Designing a minibinder against the repressor ArsD

The target is ArsD, the arsenical resistance operon trans-acting repressor from Eubacterium: MKDETKFEIYEPARMTNEQKEQLRKITPLLDALIERDYSISIFNFATDEEEFLDHPIIGQALIMEGEGLLPITLINGEVKRMGTFPNNAEIGEWLQLNSEELLDILKVFREESGVGCSCGTCC

The starting binder has 84 residues: QQQQRRRRRYRSRRRRRRRRLERTARILSKLFRYIINAFILLLMTKSERERRRLIRILKRLIKLYFRVLRSYIRRIREERRRRQ

Here is the predicted structure of the unmutated complex.
Amino acid sequence: MKDETKFEIYEPARMTNEQKEQLRKITPLLDALIERDYSISIFNFATDEEEFLDHPIIGQALIMEGEGLLPITLINGEVKRMGTFPNNAEIGEWLQLNSEELLDILKVFREESGVGCSCGTCC
Amino acid sequence: QQQQRRRRRYRSRRRRRRRRLERTARILSKLFRYIINAFILLLMTKSERERRRLIRILKRLIKLYFRVLRSYIRRIREERRRRQ
Repeated sequence: MKDETKFEIYEPARMTNEQKEQLRKITPLLDALIERDYSISIFNFATDEEEFLDHPIIGQALIMEGEGLLPITLINGEVKRMGTFPNNAEIGEWLQLNSEELLDILKVFREESGVGCSCGTCC
Repeated sequence: QQQQRRRRRYRSRRRRRRRRLERTARILSKLFRYIINAFILLLMTKSERERRRLIRILKRLIKLYFRVLRSYIRRIREERRRRQ
């Protein structure tokens, strides 16, 4: 509605511990963006196999190279990352979030986690 | 009015399930054609390097085919239970 930029992630059916940690770090941002009506789609090969296999890029990657290329991130249908999840800075950059928007989202995340200011003066 | 909304949701869900079944069937047909084509190429190739590559691709295609086939059969069984 608000944003024409399409953000899509195609996840492997099974994730390594490293991949799970990467996803954990970006999930609050993705959830906040979804709540703000950004076009965010996350697919998992275990439950959404037709979305993978019917996709001209993702399906061919699975056939030719296998699941090892997952996760794959697409912005407006173009591959931006393969093998790892993006970080928050990359997501903000690709979705053209200004610094104020990103800080507002991160402030809400900080409050929900219960982490207060640790230093105040010199941190 | 609420009953009419429930009937509209039920028909919408049934149409969505039917479209998904048809999509899955199209994927099965495509994978089957890829398997046949990979097998034909495997019979024609003289390069041992290309033969090994085609075998890897064929193995992936067969695994994907049966994975999708199991999903398709499961959805057909679920659809038959709803009719009862």

The site on the target includes acidic residues (E49, E50, E51, D54, E65, E67), hydrophobic ones (F45, L53, L62, I63, M64) and G66. All lie in helices except the loop residues F45 and G66. The binder meets them with two helices. Every structure and binding outcome here is computed, not measured.

What does K30R do to the starting design? In the binder's first helix, K30 forms a salt bridge with target D54 and a hydrogen bond to the backbone of L53. The substitution is predicted to strengthen binding, and it is kept. Arginine makes the same contacts, so they do not explain the gain.

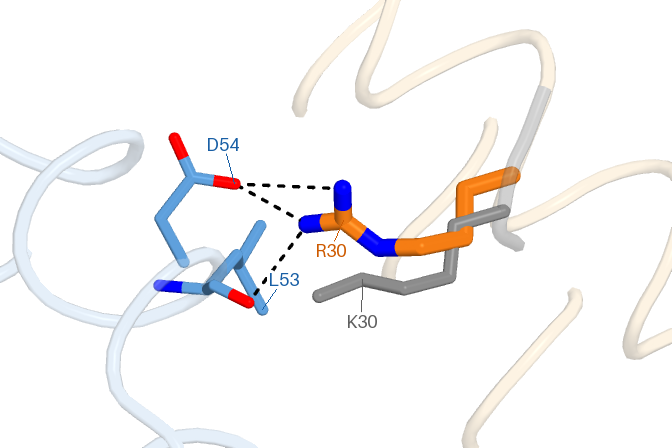
K30R beside target L53 and D54, with the old side chain in gray, the new one in orange and target residues in blue. Only one of the repeated predictions is pictured each time, with dashes for its possible hydrogen bonds; only those that persist from model to model count as bonds in the text.

How do R60Y and L61P fare together in the second helix? R60 hydrogen-bonds to the backbone of target I63, M64 and E65 and rests against E65 and G66, while L61 touches I63. The modelled interface deteriorates sharply, and the pair is dropped. The binder can no longer be placed reliably. Tyrosine cannot reproduce arginine's hydrogen bonds and proline tends to disrupt helices, so either could be responsible.

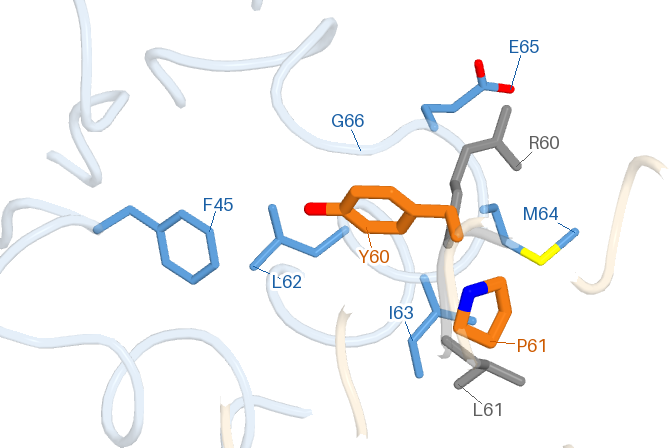
R60Y and L61P near target L62, I63, M64, E65 and G66.

What about R60K, which changes only that backbone-binding arginine? This design is predicted to bind far more weakly than the best design so far and is discarded. Again, no dependable binding arrangement emerges. Lysine keeps the charge, so the likely loss is arginine's broad guanidinium group, which can reach several backbone oxygens at once.

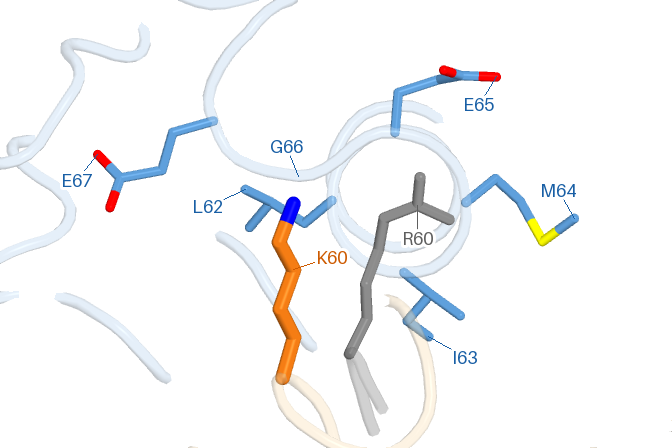
R60K near target I63, M64, E65 and G66.

What follows from R23D in the first helix? R23 forms salt bridges with target E51 and D54, lies against E50 and D54, and hydrogen-bonds to the E50 backbone. The substitution is predicted to destabilize the complex severely and is rejected. Aspartate finds no lasting partner, the binder shifts, and its R20 loses a salt bridge with target E50. The acidic patch probably repels the new negative charge.

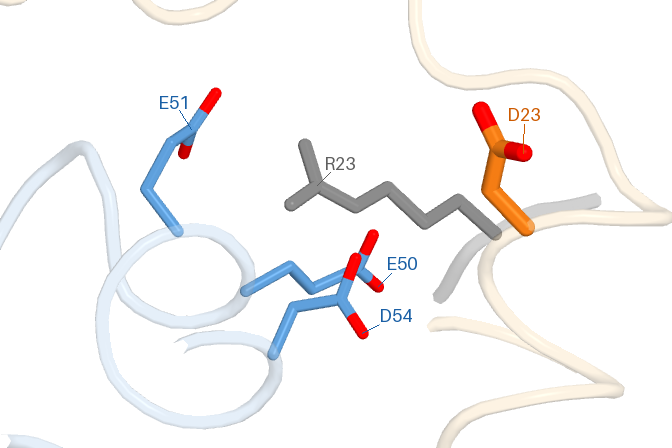
R23D beside target E50, E51 and D54.

How does the binder respond to Q4R with R67M? Q4, early in the first helix, has no regular contact with the target. R67, in the second, touches target F45, hydrogen-bonds to its backbone and pairs with target E67. The modelled interface improves, and both substitutions carry forward. R4 also stays clear of the target, M67 settles against F45 and E49, and binder K63 takes over the salt bridge with E67. Methionine plausibly suits the aromatic F45, but neither substitution is tested alone.

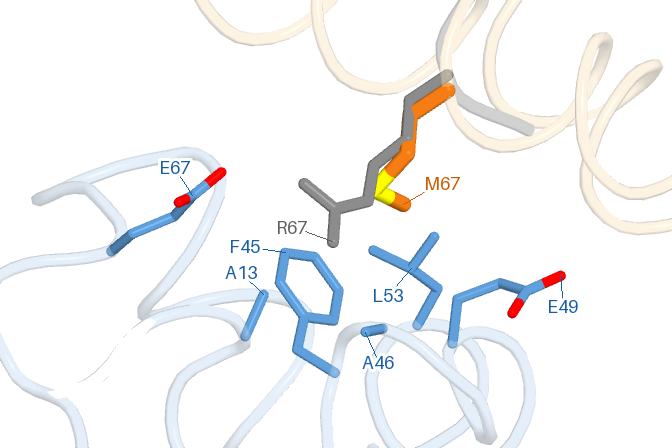
R67M near target F45, E49, L53 and E67.

What is the effect of I57G, where the second helix's isoleucine leans on target M64? Binding is predicted to weaken greatly, so I57 stays. Glycine loses that contact, binder R60 loses its links to target E65 and G66, and the K63 salt bridge disappears. Lost hydrophobic contact and a more flexible helix may both contribute.

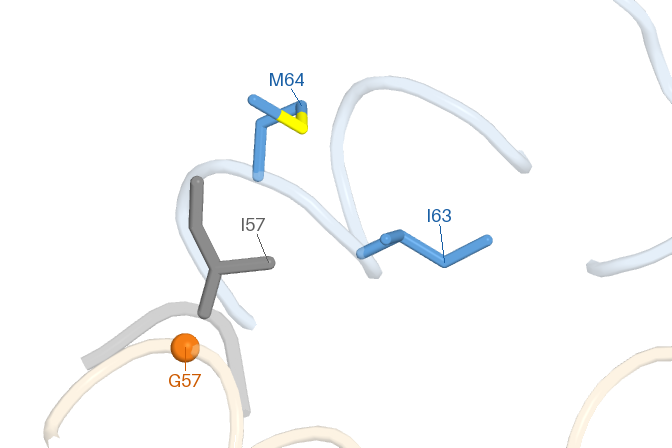
I57G beside target I63 and M64.

Where does I27T lead? In the first helix, I27 sits against target E50, L53 and D54. The design is predicted to bind more weakly and is set aside. Threonine still touches L53 and hydrogen-bonds to D54, but no longer reaches E50. The new bond apparently fails to make up for a smaller nonpolar surface.

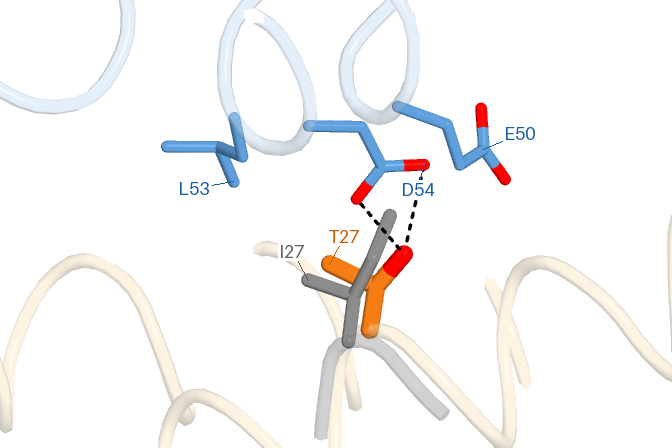
I27T beside target E50, L53 and D54.

What happens with R75F? Far along the second helix, R75 forms salt bridges with target E49 and E50. The modelled interface deteriorates, and arginine is retained. Phenylalanine makes no persistent contact, probably because an uncharged ring offers little to two glutamates.

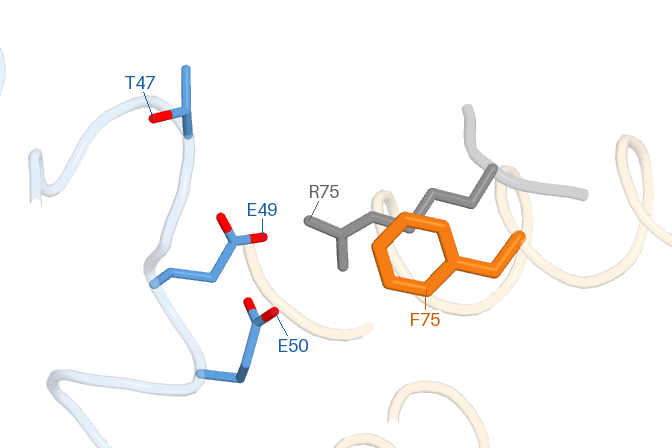
R75F near target T47, E49 and E50.

How does R60Q compare with the best design so far? R60 still bonds to the backbone of target I63, M64 and E65. A large weakening of binding is predicted, and the substitution is dropped. Glutamine instead bonds to the L62 backbone and touches I63, while binder K63 and M67 lose contacts with target E67 and E49, respectively. Like lysine, it seems unable to replace arginine's combination of reach, charge and multiple hydrogen-bond donors.

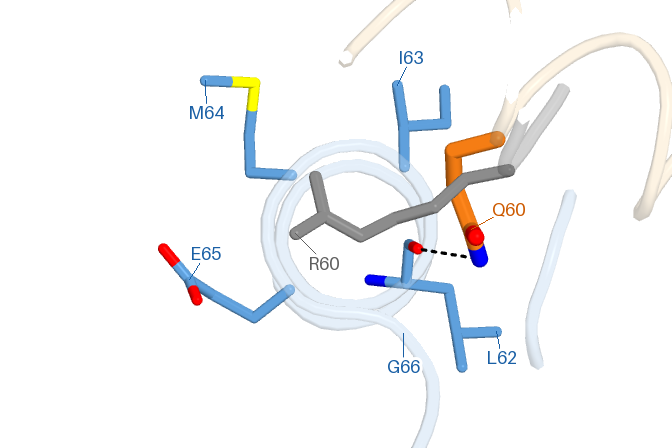
R60Q beside target L62, I63, M64, E65 and G66.

What comes of R30D? R30 pairs with target D54 and bonds to the L53 backbone. The complex is predicted to be much less stable, so R30 remains. Aspartate holds neither contact, and the second helix loses bonds from R60 to target E65 and from K63 to target E67. Repulsion from D54 is a likely cause.

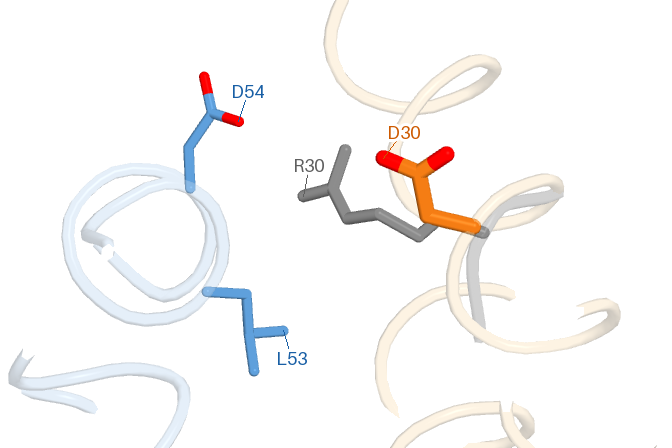
R30D beside target L53 and D54.

What does S71R change? S71, in the second helix, hydrogen-bonds to target E49. The substitution is predicted to weaken binding and is not kept. Arginine lies against E49 and forms a salt bridge with it, but binder R20 loses its contacts with target T47 and E50. The longer side chain may gain one pairing by disturbing others nearby.

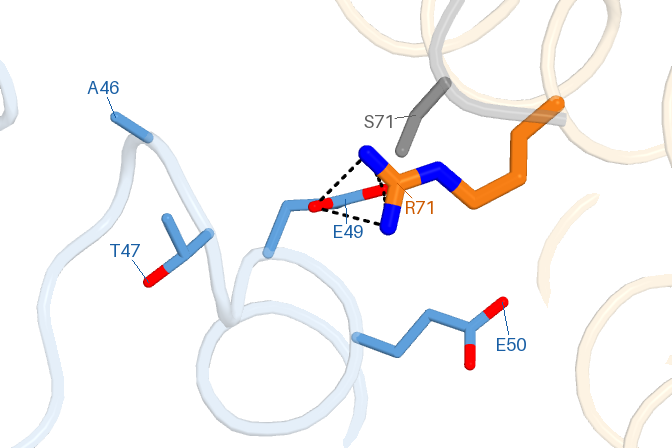
S71R near target A46, T47, E49 and E50.

How does L64Y turn out? L64, in the second helix, nestles against target F45 and L53. This design is predicted to bind more tightly and becomes the best design so far. Tyrosine keeps both contacts, extends to target L62, I63 and E67, and hydrogen-bonds to E67 and the L62 backbone. In the first helix, T24 gains contact with target E50 while R20 and R23 lose some. The larger ring probably fills the hydrophobic patch more completely.

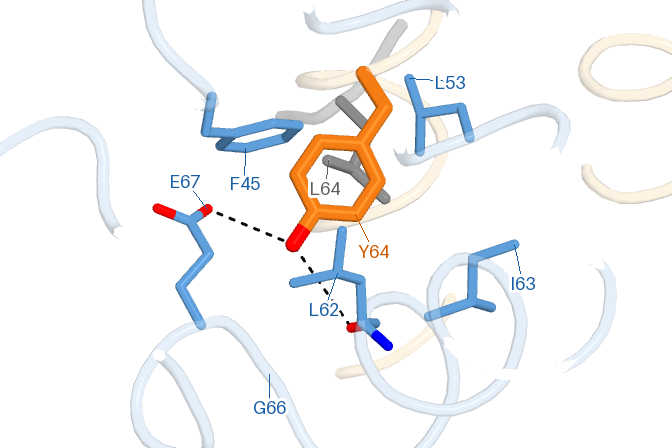
L64Y among target F45, L53, L62, I63 and E67.

What do L61V and M67A do together? Binder L61 touches target I63, and M67 covers target F45 and E49. The modelled interface deteriorates greatly, and both are rejected. Valine still meets I63, but alanine only grazes E49, and binder K63 and Y64 both lose target E67. Uncovering F45 may be the larger cost, though the two effects cannot be separated.

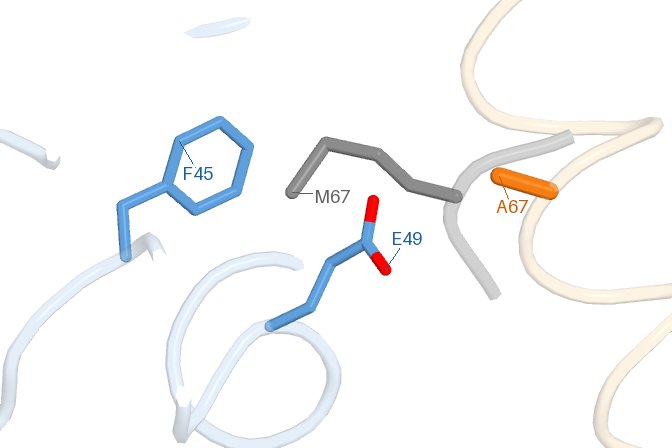
M67A beside target F45 and E49.

What happens when Y64F removes the hydroxyl? Y64 spans the hydrophobic patch and hydrogen-bonds to target L62 and E67. Predicted binding is essentially unchanged, and tyrosine stays. Phenylalanine touches the same residues without those bonds, suggesting that the ring supplies most of the advantage over leucine.

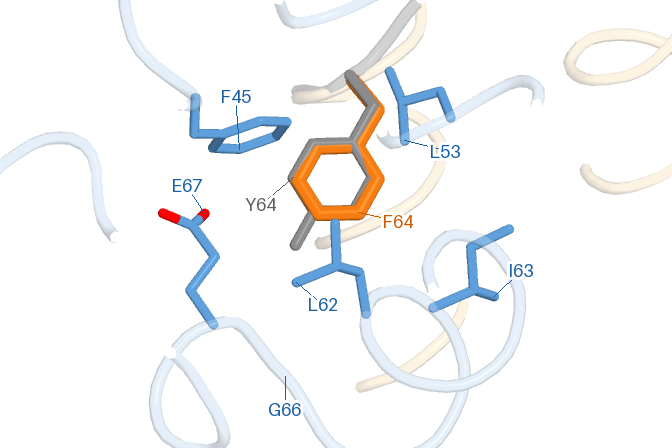
Y64F among target F45, L53, L62, I63 and E67.

How about R30T? At this stage, R30's only contact is its salt bridge with target D54. The modelled interface comes out about the same, and R30 is left in place. Threonine has no consistent partner, so the bridge appears dispensable here. The earlier cost of aspartate therefore probably owes more to its negative charge than to the missing arginine.

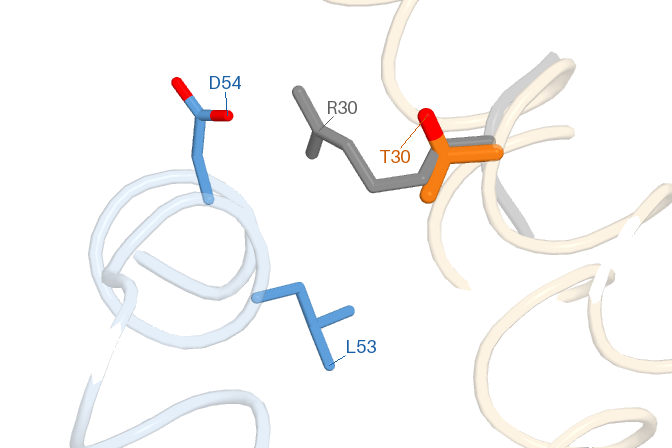
R30T beside target L53 and D54.

What is the result of I27Y? I27 now rests against target E50 and D54. The substitution is predicted to destabilize the complex substantially and is discarded. Tyrosine touches L53 and D54 and bonds to the L53 backbone, but binder R23, T24 and Y34 lose contacts with target E51, E50 and I63, respectively. The ring may be too bulky for a space that threonine seemed to underfill.

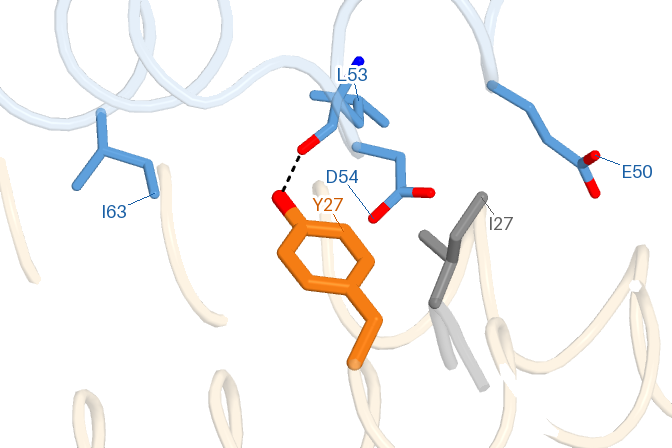
I27Y near target E50, L53, D54 and I63.

How do Y34F and R75K fare as a pair? Y34, in the first helix, touches target I63, and R75 pairs with target E50. Predicted binding holds roughly level, and neither is adopted. Both contacts survive, and binder R30 regains its bond to the target L53 backbone. Keeping a ring at 34 and a positive charge at 75 appears sufficient.

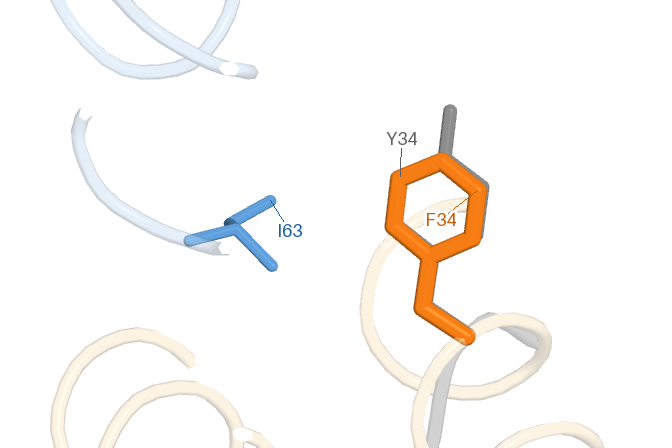
Y34F beside target I63.

The best design overall carries Q4R, K30R, L64Y and R67M, and is predicted to bind far more tightly than the start: QQQRRRRRRYRSRRRRRRRRLERTARILSRLFRYIINAFILLLMTKSERERRRLIRILKRLIKYYFMVLRSYIRRIREERRRRQ

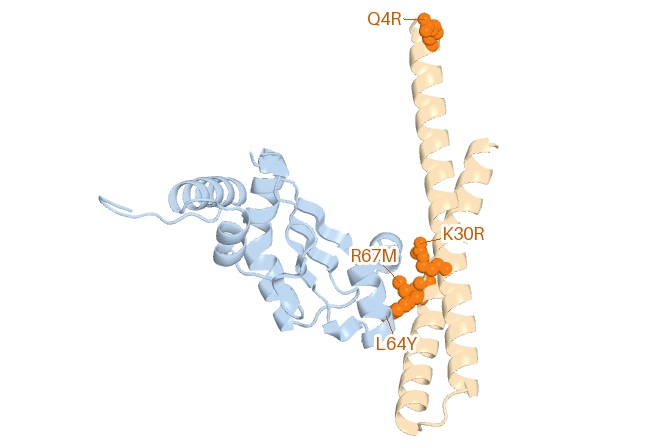
The final complex, with the target in pale blue, the binder in pale orange and side chains that differ from the start as orange spheres.

Against this target, the predictions favor a hydrophobic contact surface supported by well-placed positive charges. On the binder's second helix, they favor arginine at 60 to hold the target backbone around I63 and M64, and tyrosine or phenylalanine at 64 to cover target F45, L53, L62 and I63. Isoleucine suits 57. Leucine at 61 and methionine at 67 are also favored, though changed only in paired substitutions.

Facing the target's E49, E50, E51 and D54, the predictions favor arginine at binder position 23, a positive side chain at 75, a medium-sized hydrophobic one at 27, and serine over arginine at 71. Position 30 accepts arginine or threonine, and 34 appears to accept tyrosine or phenylalanine. The modelled outcomes argue against negative charge at 23 or 30, threonine or a bulky ring at 27, glycine at 57, an uncharged ring at 75, and replacing R60, even with lysine.